Target, the YopX protein domain-containing protein from Clostridium botulinum: MRKIKFRAWDKIDEKIREVTLIDFEYKKVKLLNDYTDESYLRNFEEVILLEYTGLKDVNNKEFYEGDILHIEIKDKKIKNKIIASSNEVVEHKGYKFGVVWGGHRDFIGLDGFYNTTFKVIGNVYEDSKLLQEG

Starting nanobody, numbered sequentially like the target: QVQLVETGGGLVQPGGSLRLSCTASGFTRDPLFTTWYRQAPGKQRELVAVILNFNNETNYTDSVRGRFTISRDNTKNMVYLQMNSLKPEDTAVYYCNVDGDDSWGQGTQVTVSS

All structures and effects described here are model predictions, and none has been checked by experiment.

## Design 1

N55F — predicted call: worse. A bulky aromatic ring replaces a small polar amide in the binder's CDR2. Neither this design nor the starting reference docks reliably, so contacts cannot explain the loss.

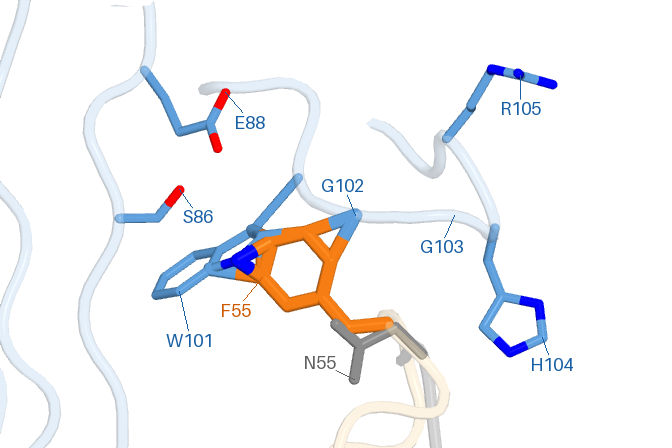
N55F near target Trp101, His104 and Arg105, with the old side chain in gray, the new one in orange and target residues in blue. The close-ups each come from a single predicted structure, whose polar contacts are dashed; some don't hold up in repeat predictions, and the text doesn't count them.

## Design 2

V50F seems not to matter for predicted binding. Enlarging this hydrophobic CDR2 side chain leaves the binding mode unresolved, and the starting sequence remains the reference.

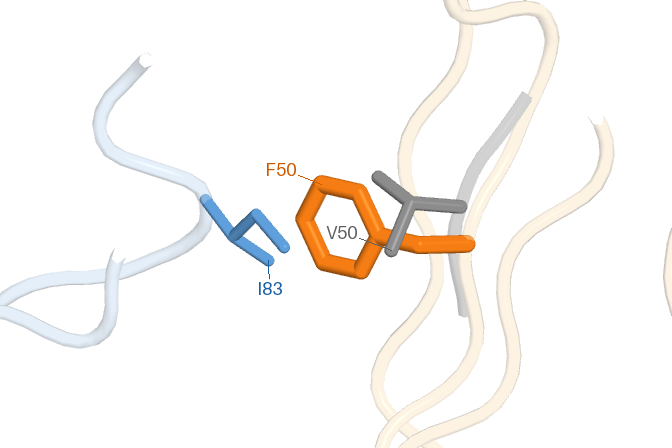
V50F beside target Ile83.

## Design 3

Bearing L52V, the binder is predicted to hold the target less strongly. Valine shortens a hydrophobic side chain in CDR2, but without a trustworthy complex no particular contact can be blamed.

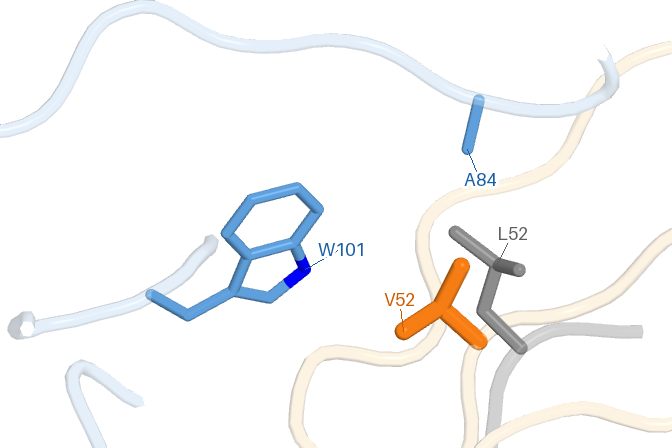
L52V near target Ala84 and Trp101.

## Design 4

When L32Y is applied, modelled contact with the target weakens. The mutation gives CDR1 a ring with a polar hydroxyl. Placement on the target is still uncertain, and so is the cause.

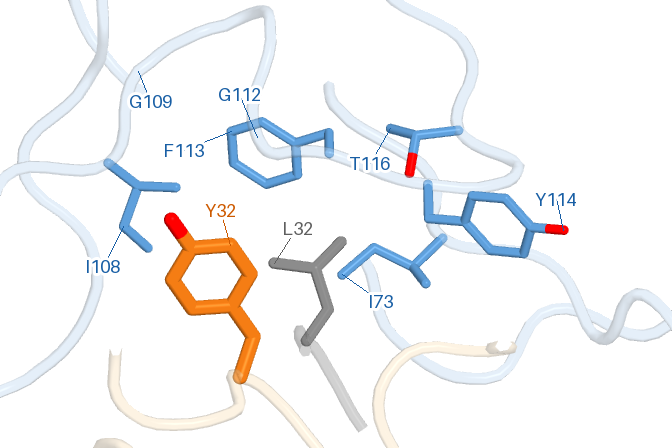
L32Y among target Ile73, Ile108, Phe113 and Tyr114.

## Design 5

N55R weakens predicted binding, again with no dependable complex to inspect. Arginine and phenylalanine differ in chemistry but are both larger than asparagine, which may mean this position has little room.

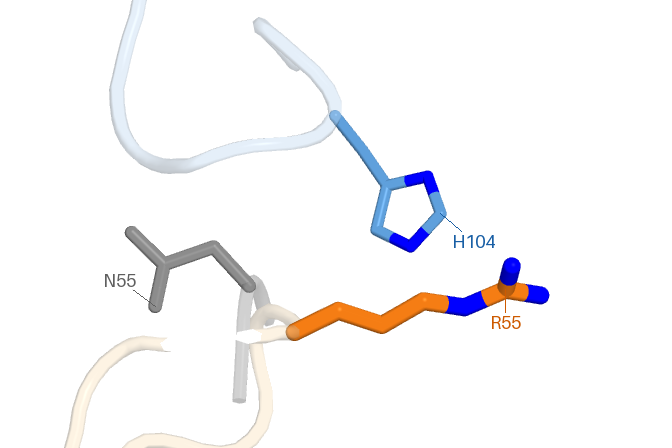
N55R near target His104, with the old binder laid onto the new pose.

## Design 6

The binder bearing D102G is predicted to stick to the target far better than the reference. A well-defined complex appears, in which the backbone of the new CDR3 glycine hydrogen-bonds to target Lys77. Removing the side chain plausibly lets the loop bend or approach closely enough to make that bond. This design becomes the reference.

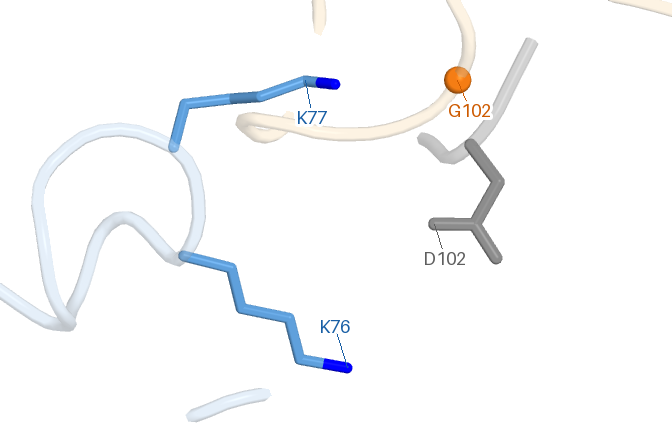
D102G beside target Lys76 and Lys77.

## Design 7

F54W — predicted call: far worse. In the reference, Phe54 of the binder's CDR2 rests against target Ile73, Trp101 and Ile108. With tryptophan, the complex is no longer well defined. This hydrophobic patch seems to fit a single ring better than a fused pair.

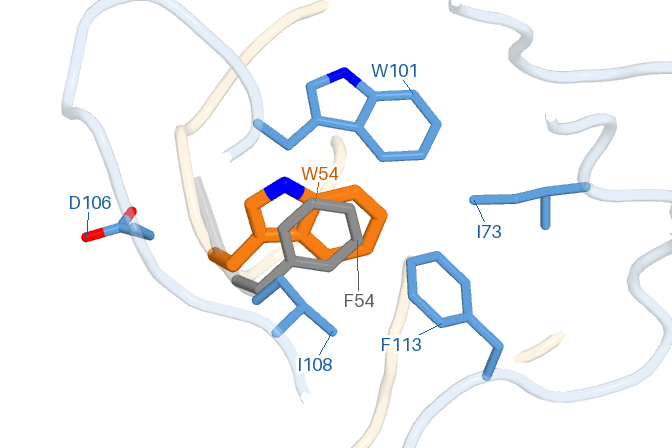
F54W among target Ile73, Trp101 and Ile108.

## Design 8

N55D/D99F seems to hurt predicted binding badly. In the reference, binder Asn55 lies against target His104, and Asp99 in CDR3 against target Tyr114. Adding a charge at the first site and a bulky ring at the second leaves no reliable docking. This design alone cannot apportion the damage.

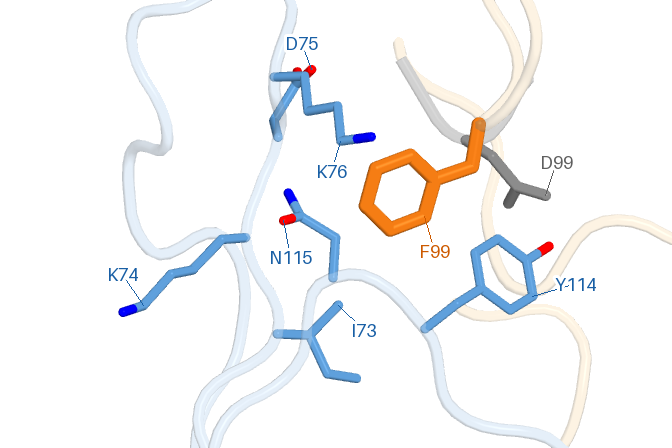
D99F near target Asp75, Lys76 and Tyr114, with the variant laid onto the earlier design's pose.

## Design 9

Bearing F33T/D101S, the binder is expected to bind much less strongly, and its placement becomes uncertain. Phe33 in CDR1 had covered target Ile73, Asp75 and Ile83, whereas binder Asp101 only grazed target Lys77. Loss of the ring is the likelier cause, though the mutations are not separated.

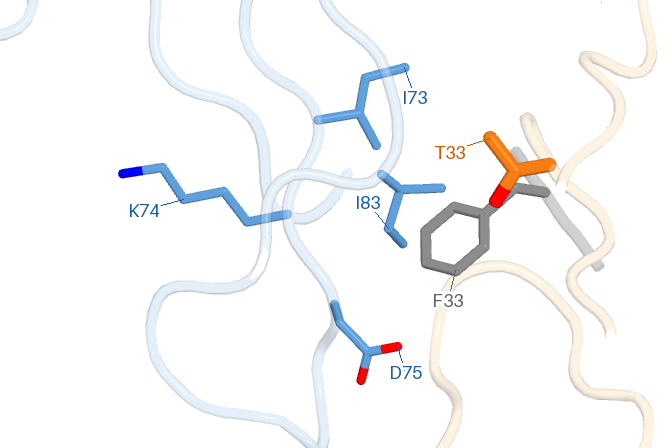
F33T near target Ile73, Asp75 and Ile83.

## Design 10

When D101M is applied, predicted contact with the target weakens. The CDR3 methionine only brushes target Lys77 and Asn115. Binder Asp99 gains a backbone hydrogen bond to target Asn115 but leaves target Tyr114, while binder Phe33 loses touch with target Asp75. An acid may suit this lysine-rich target loop better than a nonpolar chain.

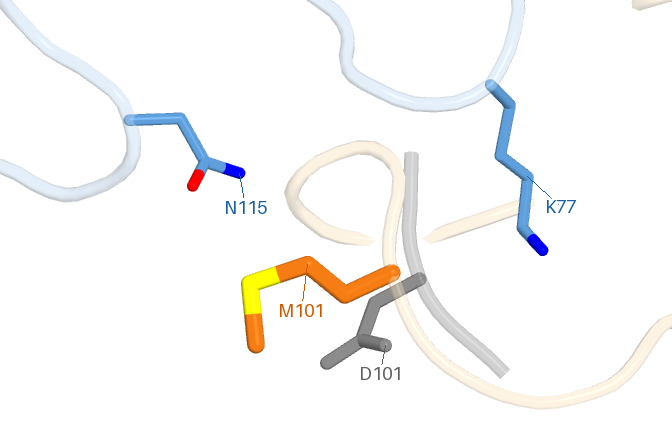
D101M near target Lys77 and Asn115.

## Design 11

D99F sharply weakens predicted binding. Binder Asp99 had packed against target Tyr114, and with phenylalanine there is no settled complex. This mutation is therefore enough to account for design 8. The ring may crowd the site, or the charge may matter near the target's lysines.

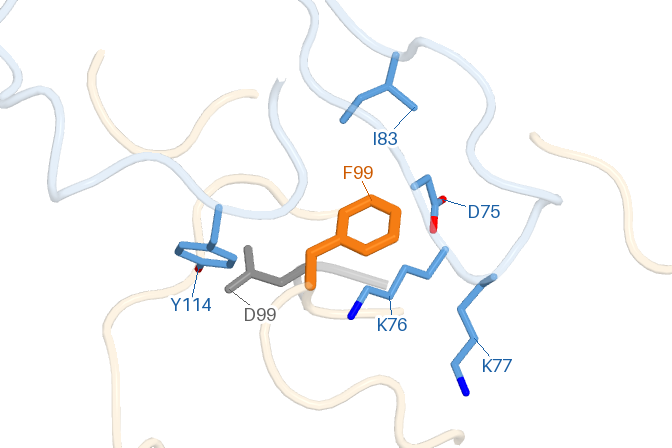
D99F near target Lys76, Lys77 and Tyr114, with the variant laid onto the earlier design's pose.

## Design 12

The binder bearing F33K/F54L is predicted to stick far worse than the reference, and no longer docks convincingly. Both replaced rings had touched target Ile73, with Phe33 also reaching target Asp75 and Ile83, and Phe54 target Trp101 and Ile108. A charged chain and a smaller aliphatic one probably cover this largely nonpolar surface poorly, but their shares are unknown.

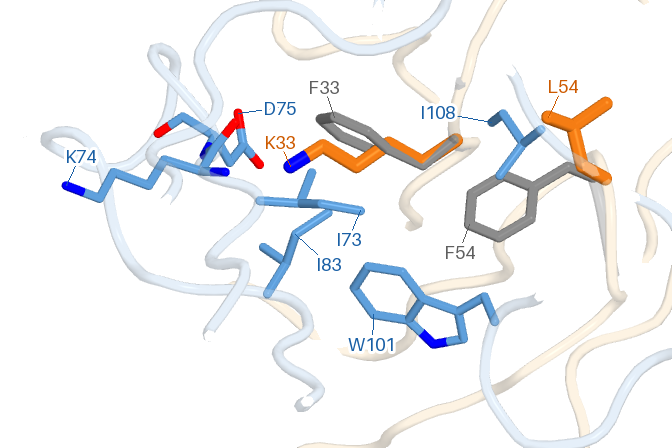
F33K/F54L near target Ile73, Ile83, Trp101 and Ile108, with the variant laid onto the earlier design's pose.

## Design 13

F33Y/E57L — predicted call: better. Binder Tyr33 keeps the ring against target Ile73 and Ile83 and adds hydrogen bonds to target Asn115 and the backbone of target Lys74. In CDR2, Leu57 gives up the glutamate's hydrogen bond to target Trp101 and only skims that residue and target Gly102.

Elsewhere, binder Asp101 forms a salt bridge with target Lys76, and binder Asp99 a backbone hydrogen bond with target Asn115. The tyrosine hydroxyl is a plausible source of the gain, but neither mutation is isolated. Both carry forward into the new reference.

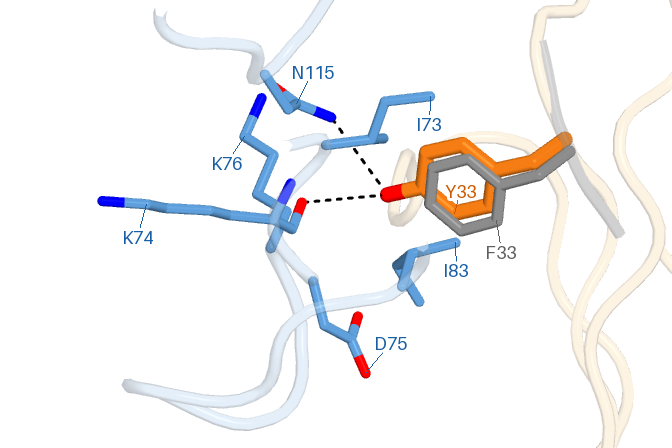
F33Y among target Ile73, Lys74, Ile83 and Asn115.

## Design 14

G102M seems to hurt predicted binding. The backbone hydrogen bond to target Lys77 survives, but binder Asn97 loses its packing against that lysine, and framework Leu47 loses target Lys81. Since both aspartate and methionine trail glycine, a side chain here may disturb how the binder seats, whatever its charge.

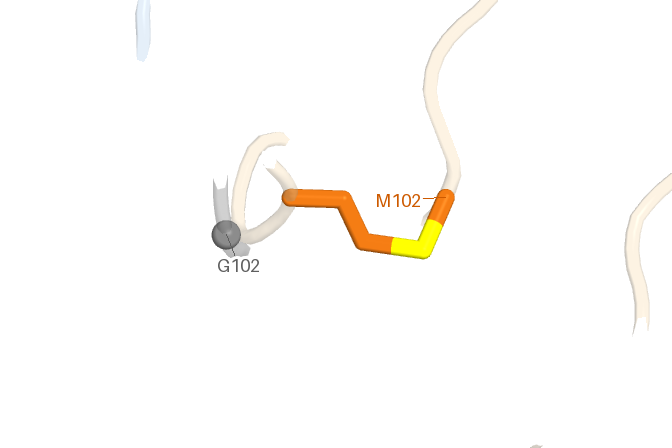
G102M, with no target residue close enough to be drawn.

## Design 15

Bearing L32F, the binder is predicted to bind more strongly. Phenylalanine meets the same target residues as leucine, Ile73, Phe113 and Tyr114, and probably fills this aromatic-lined patch better. Tyrosine's poorer showing in design 4 might reflect its hydroxyl, though that background had no stable docking.

The neighbours also shift. Binder Tyr33 leaves target Ile73 and Asn115 and now hydrogen-bonds to target Asp75 and the backbone of target Lys76. Binder Leu52 moves from target Ala84 to Ile73. This design becomes the reference.

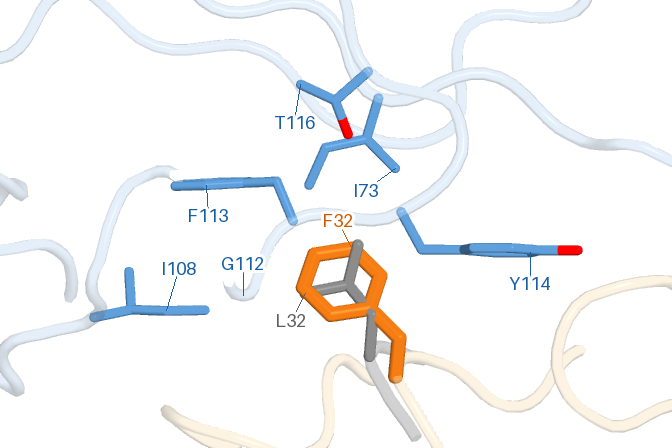
L32F among target Ile73, Phe113 and Tyr114.

## Design 16

When Y33R is applied, predicted contact with the target weakens greatly, and the binding mode dissolves. The tyrosine had combined packing on target Ile83 with hydrogen bonds to target Asp75 and the Lys76 backbone. Arginine could in principle pair with that acid, so the result suggests that the ring matters more than complementary charge.

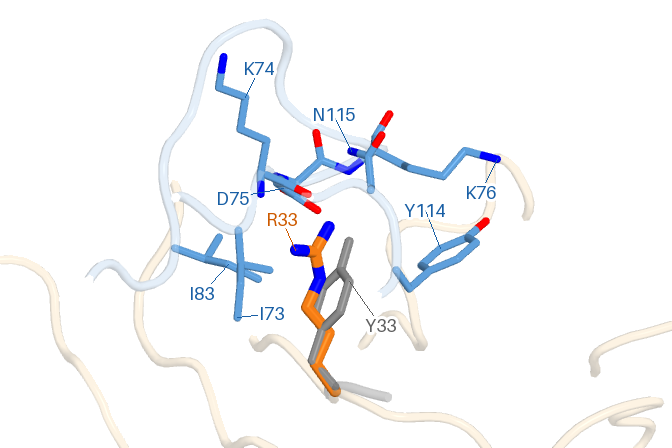
Y33R near target Asp75, Lys76 and Ile83, with the variant laid onto the earlier design's pose.

## Design 17

D99M/D101W greatly weakens predicted binding and leaves no dependable complex. In the reference, binder Asp99 packs against target Tyr114, while binder Asp101 hydrogen-bonds to that tyrosine and forms a salt bridge with target Lys76. Either replacement could be responsible, since larger nonpolar residues have already done poorly at each position alone.

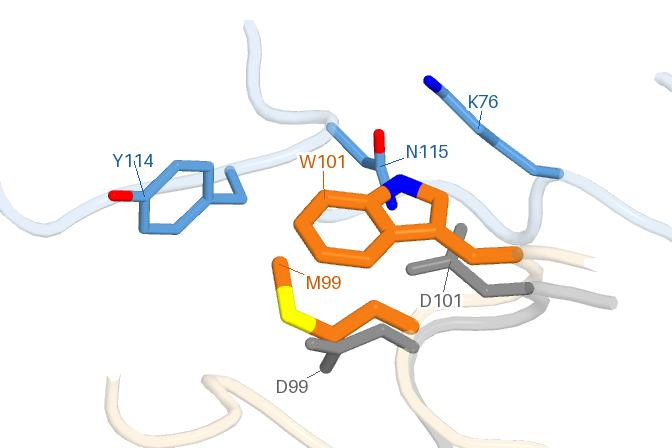
D99M/D101W near target Lys76, Tyr114 and Asn115.

## The final design

Design 15 is the best overall, carrying L32F/F33Y/E57L/D102G. It is predicted to bind far better than the start, with a well-defined interface.

Final sequence: QVQLVETGGGLVQPGGSLRLSCTASGFTRDPFYTTWYRQAPGKQRELVAVILNFNNLTNYTDSVRGRFTISRDNTKNMVYLQMNSLKPEDTAVYYCNVDGDGSWGQGTQVTVSS

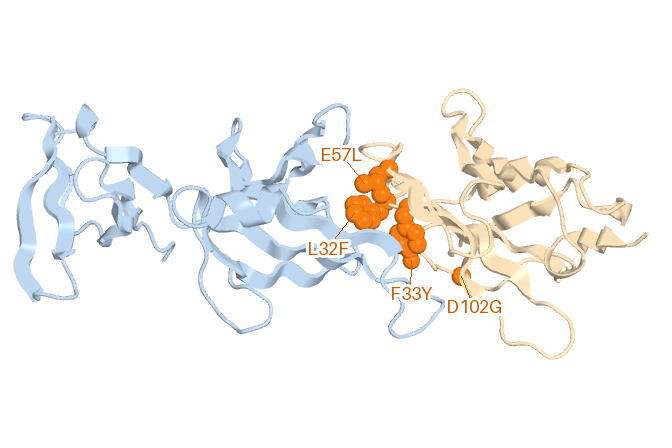
The whole final complex, with the target in pale blue, the binder in pale orange and the side chains that differ from the start as orange spheres.

## What the predictions favor

The predictions favor single aromatic rings over the target's hydrophobic surface. Binder Phe32 covers target Ile73, Phe113 and Tyr114, and binder Phe54 covers target Trp101 and Ile108. Binder Tyr33 rests on target Ile83 while hydrogen-bonding to the target loop at Asp75 and Lys76. Binder Val50 and Leu52 add nonpolar packing on target Ile83 and Ile73, respectively. Binder Leu57 lies against target Trp101, although its own benefit is unproven.

Along the target's lysine-rich loop, the models prefer small or acidic CDR3 residues. Binder Gly102, the largest single improvement, offers its backbone to target Lys77. Binder Asp101 pairs with target Lys76, and binder Asp99 sits against target Tyr114. Framework Tyr37 and Trp104 also meet this loop, but were never varied.

On the binder, the predictions argue against losing the ring at 33, enlarging the ring at 54, or replacing the aspartates at 99 and 101 with bulky nonpolar residues. They also disfavor a side chain at 102 and, more tentatively, a large residue at 55, a shorter one at 52 or tyrosine at 32.